# Fitting a minibinder to a DinB-like protein from Treponema

The surface covered here is a stretch of helices, bordered by loops, where nonpolar side chains lie among charged ones. It belongs to a DinB-like domain-containing protein from an unclassified Treponema, and the sequence used may be just one domain. A 63-residue minibinder met this surface with an N-terminal loop and two helices.

Target sequence: MIKKVFMKSLAMNKMILRQFVESMSDQEINRRIRDYWTIYEHLEHLVETQEISLRRVEIFIEQESPAIVPFVPDETPNTPAIRKPVSELLQVFDSFRDKQLKLIGKAPKEVWRKVGTHGQYSNYSFEILLRHTLLHDSFHMARMEQLWIMKEEFLMELNSN

Starting binder: RRRSRDPPDFDPDDPNFVEQALELFKRLLDYLKSNPGGDPRMQASEALIQDFLDNVMEFVYER

This is the structural model for those sequences.
């Protein structure tokens, strides 16, 4: 039953992301407020991390004791050499998410019982991996929403360590 | 100068990330409640907020 909830939520986030971004103008997506990330940069980041998320699902399936290496994103926004269209970014996100959903749906019960290693956890499970993927989706989409509709003085500052 | 950026990905031991996510949802909800109306952008935002809230609540409080 928990698998069905995760798969529904992961698939729903794909559709919500597309609907949200497709409703914005190019000006809205690219607007820079102070030195915050733009909506485009959040979308690009979500797309970039999907390959990592997919690889982690593969690791849980392939390895008896899955070893998860933390991802640390670049502290500066990428200087765009070639800017991909939003439609292409959404297509890439969908492709990676669909691959993840396929693997999760086919994952045998043994995968759900595996205990992975993580630098900060003694019990990093497949369930935790999926919860973190959902939280990561939600965090960036909520920030994109703030950037889209809030006046600058109401925007939350995000701390980095 | 401060720069907004994401916390490290897939670090669920970082209480600041979870706390930031909850605060982000709270501020977004408060803003939307202050701007009621028939604006189609606000209607789309309500669906996004509900999904974000469901995901965060499931992560923090329920399994």
């Amino acid at each position: 039953m928990i698998k069905k909830v995760f798969m529904k939520s992961l698939a729903m986030n794909k559709m919500i992301l597309r609907q949200f971004v497709e409703s914005m103008s190019d000006q809205e997506i690219n607007r820079r407020i102070r030195d915050y990330w733009t909506i485009y940069e959040h979308l690009e980041h979500l797309v970039e991390t999907q390959e990592i998320s997919l690889r982690r699902v593969e690791i849980f399936i392939e390895q008896e004791s899955p070893a998860i290496v933390p991802f640390v994103p670049d502290e500066t926004p990428n200087t765009p050499a070639i800017r991909k269209p939003v439609s292409e970014l959404l297509q890439v996100f969908d492709s990676f998410r669909d691959k993840q959903l396929k693997l999760i749906g086919k994952a045998p019960k043994e995968v759900w019982r595996k205990v992975g290693t993580h630098g900060q956890y003694s019990n990093y499970s497949f369930e935790i991996l999926l919860r973190h993927t959902l939280l990561h989706d939600s965090f960036h989409m909520a920030r994109m929403e703030q950037l889209w509709i809030m006046k600058e003085e109401f925007l939350m500052e995000l701390n980095s360590n | 100068r401060r720069r907004s950026r994401d916390p490290p990905d897939f670090d669920p031991d970082d209480p600041n990330f979870v706390e930031q996510a909850l605060e982000l949802f709270k501020r977004l909800l408060d803003y939307l409640k202050s701007n009621p109306g028939g604006d189609p952008r606000m209607q789309a935002s309500e669906a996004l907020i509900q999904d974000f809230l469901d995901n965060v609540m499931e992560f923090v409080y329920e399994r």

All structures and effects described here came from computation, with no experimental measurement. Each step changed the best binder so far, called the working design, and was compared with it.

## The loop and helices in the starting pose

The first step, Phe10Asn, was predicted to be deleterious. In the binder's N-terminal loop, Phe10 had rested against the target's Arg56, His132 and Thr133, whereas the variant could not be placed reliably on the target. A small amide probably could not replace that broad nonpolar surface, and Phe10 stayed.

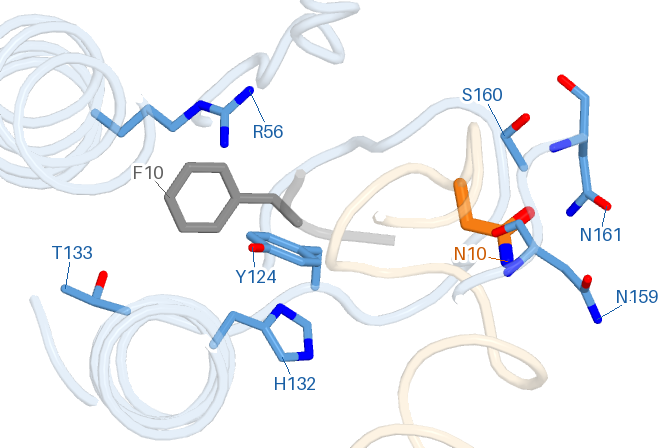
Phe10Asn laid onto the earlier pose near the target's Arg56, His132 and Thr133, with the old side chain gray, the new one orange and target residues blue. Each close-up shows one of several predicted models, with close polar atoms joined by dashes; the discussion ignores those that don't recur across predictions.

Asp13Glu with Ser45Arg came out about level in the prediction. Either acid at loop position 13 touched the target's Tyr121. On the second helix, Ser45 had hydrogen-bonded to the target's Glu145, while arginine formed a salt bridge with it and reached Phe20, Ser23, Met24 and Trp148. The pose shifted and other contacts were lost, perhaps offsetting these gains. Neither change was kept.

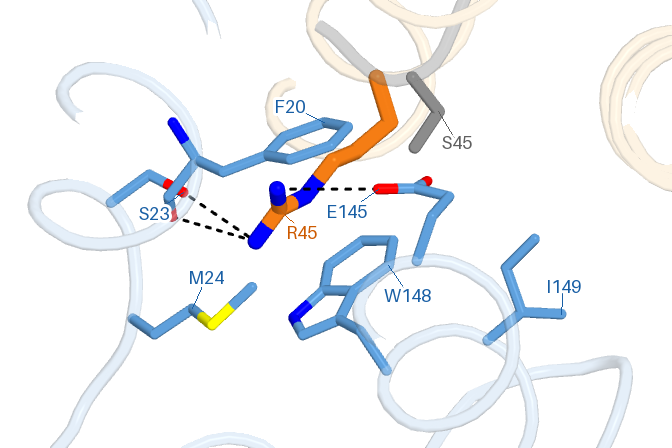
Ser45Arg beside the target's Phe20, Ser23, Met24, Glu145 and Trp148.

Asn35Arg, in the loop between the binder's helices, made binding more likely, by the model. Neither side chain held a steady contact with the target, so local contacts did not explain the result. The pose did shift, bringing the binder's Phe25 against the target's Phe139 and its Arg41 into a salt bridge with the target's Glu145. This became the working design.

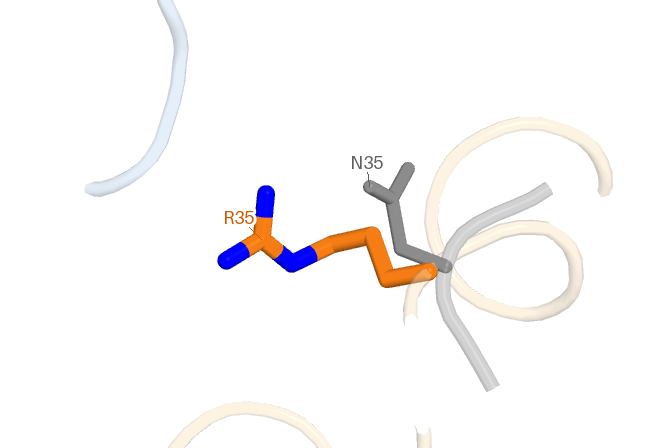
Asn35Arg, with the old binder laid onto the new pose and no target residue near enough to draw.

## Side chains facing the target's helices

Phe10Leu, Leu24Tyr and Asn55Arg together came out far ahead in the prediction. Phe10 had by then been lying against the target's Thr49, Ile52 and His136; leucine, still nonpolar, met Phe139 instead. On the first helix, Tyr24 retained leucine's contacts with the target's Phe139, Ala142 and Arg143 and added a hydrogen bond to Gln146, as suits a ring with a polar tip.

On the second helix, Asn55 had lacked a steady partner, but the longer arginine touched the target's Met12 and hydrogen-bonded to Asn13 and the Ser9 backbone. The pose moved again, and the binder's Asp9 gained a hydrogen bond to the target's His45. All three changes were carried forward, though their contributions could not be separated.

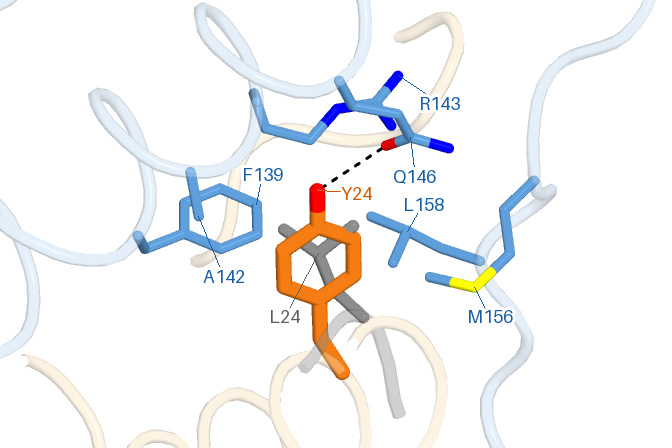
Leu24Tyr among the target's Phe139, Ala142, Arg143 and Gln146.

The next step, Pro7Lys with Phe52Tyr, was predicted to be beneficial. Pro7 had leaned on the target's Arg143, and Lys7 hydrogen-bonded to that residue through its backbone, possibly helped by release from proline's rigid ring. Tyr52, on the second helix, touched the same target residues as phenylalanine: Ile16, Ser138, Met141 and Ala142. Which change mattered was unclear, and both joined the working design.

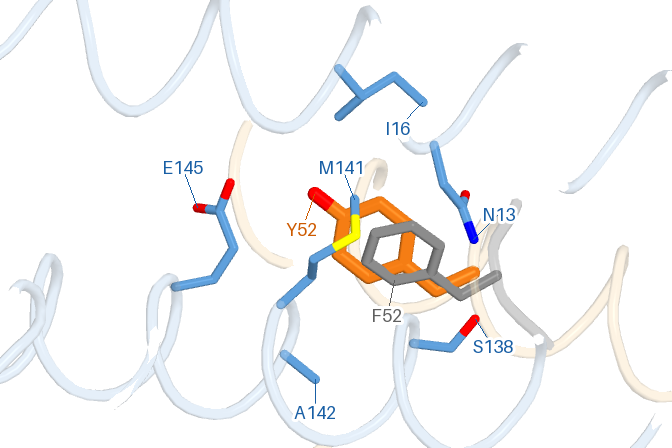
Phe52Tyr against the target's Ile16, Ser138, Met141 and Ala142.

Asp13Ala, Val56Lys and Phe59Glu left the binder far less likely to bind, by the model. In the current pose, Asp13 had a salt bridge to the target's Arg56 and hydrogen bonds to His118 and the Phe71 backbone. Alanine managed only a backbone bond to His118 and contact with Tyr124.

Near the end of the second helix, Val56 had covered the target's Leu134 and Leu135, and Phe59 had lain among Ile2, Val5, Phe6, Arg131 and Leu134. Neither charged replacement found a steady contact, plausibly because this patch is so greasy. The set was discarded.

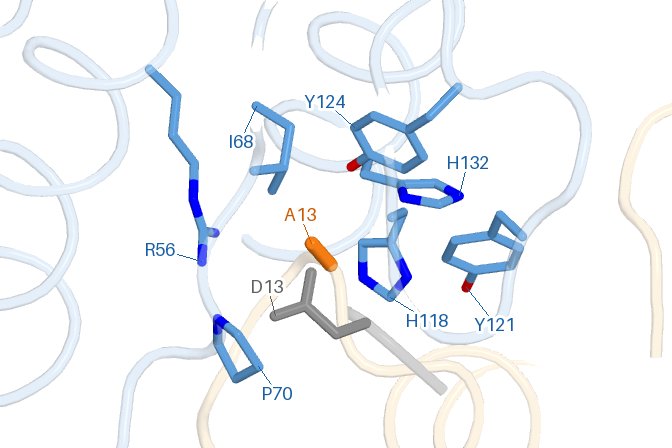
Asp13Ala near the target's Arg56, His118 and Tyr124.

Asp11Asn, Pro15Val and Phe17Tyr, around the start of the first helix, were predicted to be strongly deleterious. Position 11 lost its faint contacts, and position 15 traded packing against the target's Gln120 for a backbone hydrogen bond. Tyr17 stayed against the target's His132 and Leu135, but bonded to the His136 backbone instead of lying against that residue. The binder's Asp9 also lost its hydrogen bond to the target's His136, suggesting a disturbed loop. None was retained.

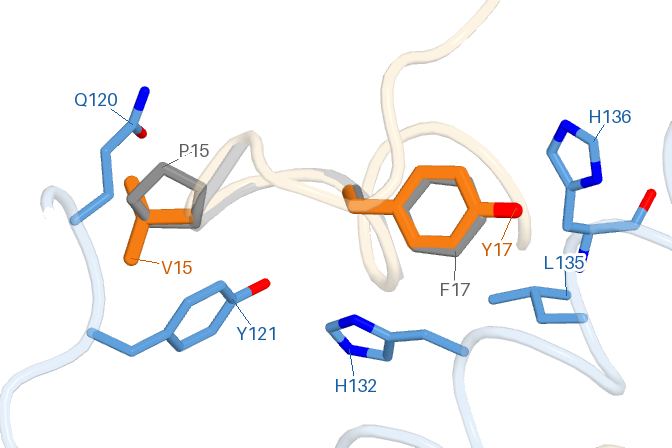
Phe17Tyr and Pro15Val beside the target's Gln120, His132, Leu135 and His136.

Ser45Asn with Arg55Trp fell far behind in the prediction, and no dependable pose emerged. Ser45 had been hydrogen-bonding to the target's Glu145, and Arg55 to its Asn13 and Ser9 backbone. A rigid indole may be a poor substitute for arginine's flexible reach, although either change could have been responsible. The working design stood.

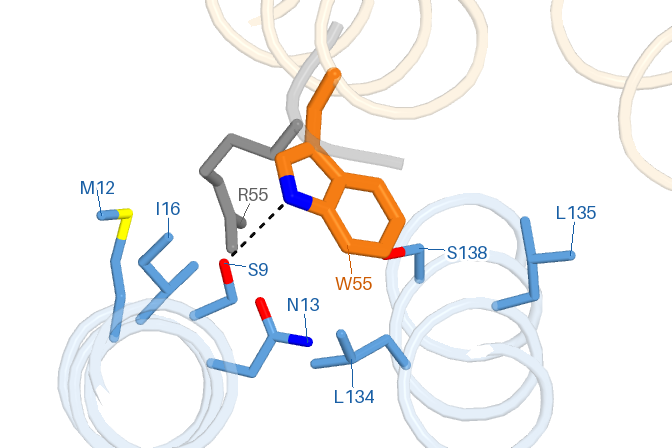
Arg55Trp near the target's Ser9, Met12 and Asn13.

## The N-terminal loop and the rim of the interface

By the model, Asp6Gln with Met42Leu was less likely to bind. Asp6 had only grazed the target, while glutamine settled against its Tyr36. On the second helix, Leu42 kept methionine's contact with the target's Ile149 and added Phe154. These added contacts did not account for the decline, and the pair was dropped.

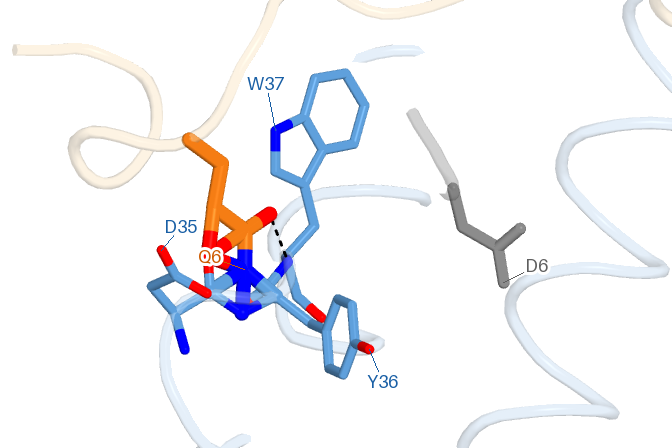
Asp6Gln near the target's Asp35, Tyr36 and Trp37, with the old binder laid onto the new pose.

A strongly deleterious effect was predicted for Asp9Glu, Tyr31Leu and Leu48Tyr. Asp9 had hydrogen-bonded to the target's His45, His136 and His140, but glutamate made no steady contact. Leu31 met the target's Phe154 and Leu158, where tyrosine had made little contact, and Tyr48 added Ile16 to leucine's contact with Glu145. One plausible reading was that the histidine cluster suited the shorter acid, though no variant tested this alone. All three were set aside.

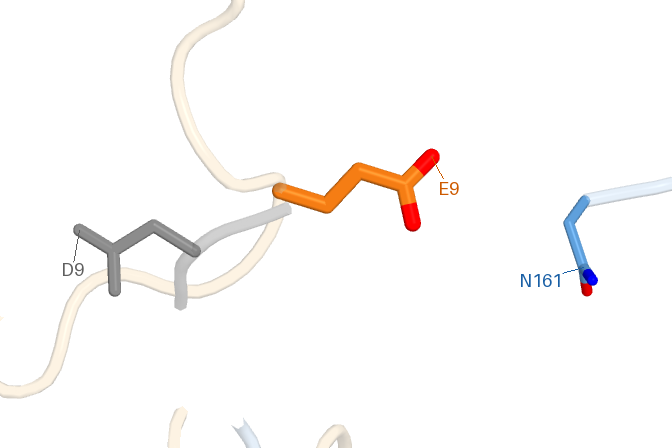
Asp9Glu with the target's Asn161, the old binder laid onto the new pose.

Arg5Met was predicted to be neutral. Arginine had no steady partner at this end of the loop, while methionine touched the target's Met156 and hydrogen-bonded through its backbone to Arg143. Such peripheral contacts seemed to add little, and the working design kept Arg5.

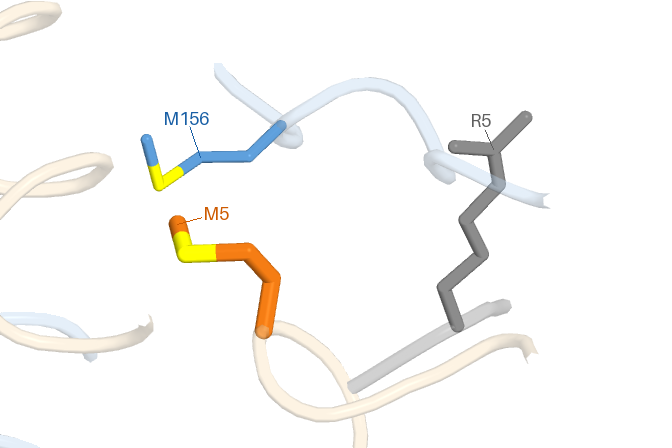
Arg5Met beside the target's Met156, with the old binder laid onto the new pose.

Asp6Leu, Asp13Asn and Arg63Trp finished well behind in the prediction, by a large margin. Leu6 gained contacts with the target's Arg32, Asp35 and Trp37, and the previously unengaged C-terminal position 63 reached its Arg131 and Leu135. Asn13, however, kept only the bond to the target's Phe71 backbone, losing Arg56 and His118. The missing charge may have outweighed the new packing, and the changes were not adopted.

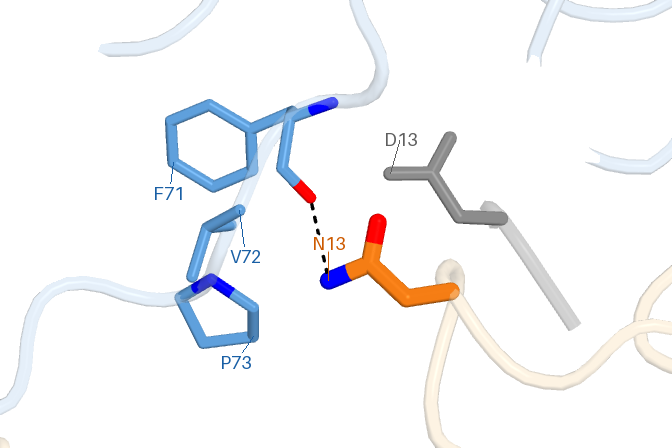
Asp13Asn near the target's Phe71, Val72 and Pro73, with the old binder laid onto the new pose.

## The helical face and its neighboring loop

Arg5Met, Leu28Phe and Asp51Phe came out ahead in the prediction. Met5 this time lay against the target's Tyr36. On the first helix, Leu28 had touched the target's Gln146 and Leu158, while phenylalanine spread across Ala142, Glu145, Gln146 and Ile149. On the second, the unengaged Asp51 gave way to a ring against the target's Met12, and the binder's Arg55 gained a hydrogen bond to the target's Ser138. Since Arg5Met alone had been neutral, the added aromatic packing was the likelier source of the gain. All three entered the working design.

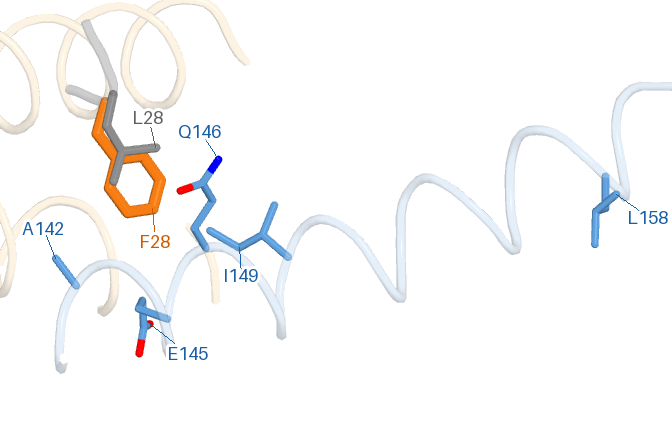
Leu28Phe against the target's Ala142, Glu145, Gln146 and Ile149.

With Phe28Tyr and Arg55Asn, the binder became much less likely to bind, by the model. Tyr28 lost the target's Ala142, Glu145 and Ile149, touching Gln146 and Leu158 instead, perhaps because its hydroxyl fitted poorly in phenylalanine's place. Asn55 lost arginine's hydrogen bonds to the target's Asn13 and Ser138 and seemed too short to find others. Both were rejected.

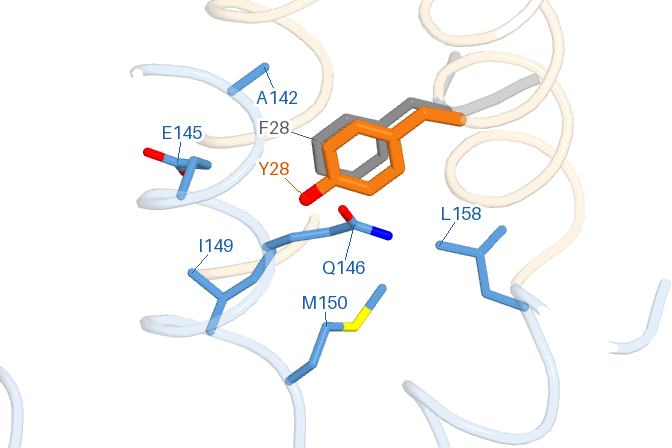
Phe28Tyr near the target's Ala142, Gln146, Ile149 and Leu158.

Asp6Gln, Asp14Ala and Tyr31Leu were predicted to be deleterious. Gln6 again reached the target's Tyr36, and Ala14 preserved the backbone bond to its Tyr121. Leu31 exchanged tyrosine's hydrogen bond to the target's Glu153 for contacts with Phe154, Glu157 and Leu158. The binder's Ala21 and Phe25 also left the target's Leu135, so gains at the rim may have cost central packing. The working design was unchanged.

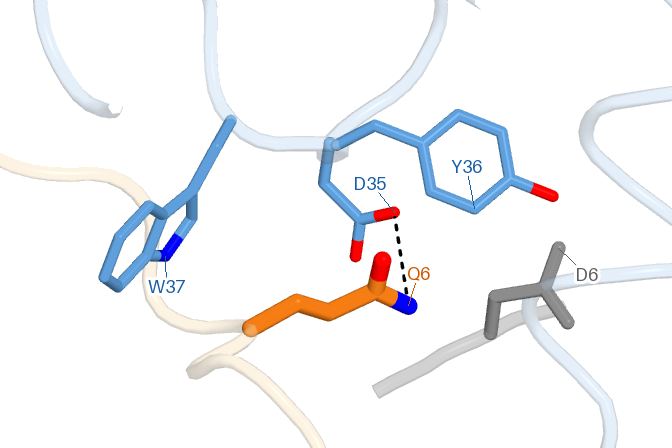
Asp6Gln beside the target's Tyr36 and Trp37, with the old binder laid onto the new pose.

Asp13Gln, on its own, came out behind in the prediction. Glutamine touched the target's Pro70 and His118 but lost aspartate's salt bridge to Arg56 and its hydrogen bonds to Phe71, His118 and Gln120. The neighboring Pro12 lost its backbone bonds to the target as well. This suggested that an acid here helped anchor the loop, consistent with the earlier alanine, asparagine and glutamate variants. Asp13 stayed.

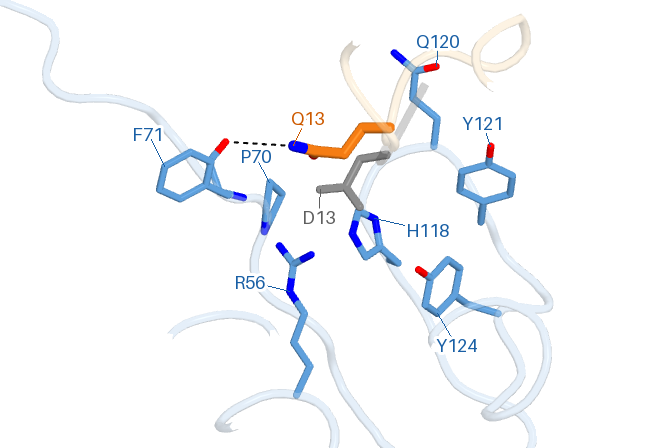
Asp13Gln among the target's Arg56, Pro70, Phe71, His118 and Gln120.

## The whole interface

The best design overall was the one that took up Arg5Met, Leu28Phe and Asp51Phe, on top of Asn35Arg, Phe10Leu, Leu24Tyr, Asn55Arg, Pro7Lys and Phe52Tyr. It came out far ahead of the start in the prediction, with a confidently modelled interface.

Final binder: RRRSMDKPDLDPDDPNFVEQALEYFKRFLDYLKSRPGGDPRMQASEALIQFYLDRVMEFVYER

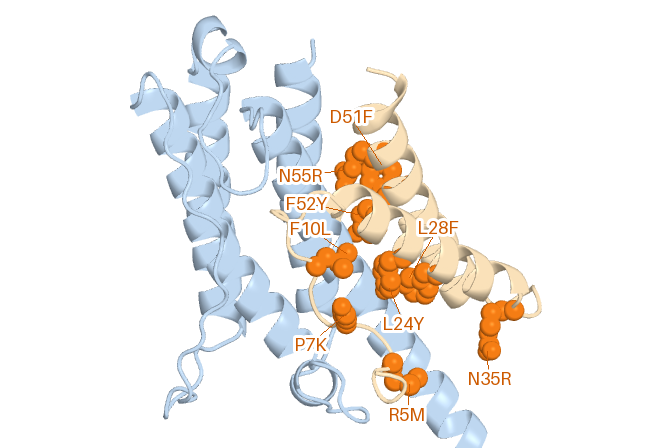
The final complex, with the target pale blue, the binder pale orange and side chains that differ from the start as orange spheres.

## What this target wants

The predictions favor a binder loop with aspartate at 9, facing the target's His45, His136 and His140, a nonpolar residue at 10, and an acid at 13, facing its Arg56 and His118.

On the binder's helices, they favor aromatic rings at 17, 24, 25, 28 and 52 along the target surface from His132 to Ile149, with tyrosine at 24 bonding to Gln146. They also favor nonpolar residues at 51, 56 and 59, and arginine at 55 reaching the target's Asn13 and Ser138. Arginine at binder position 35 helped alone and ended up paired with the target's Glu153. Most other preferences rest on grouped changes or modelled contacts and are less certain.

The clearest things to avoid, by the model, are asparagine at binder position 10 and loss of the charge at 13. Grouped changes also argue against lengthening Asp9, putting charges at 56 and 59, adding hydroxyls at 17 or 28, and replacing Arg55. Extra contacts at the rim did not reliably improve predicted binding.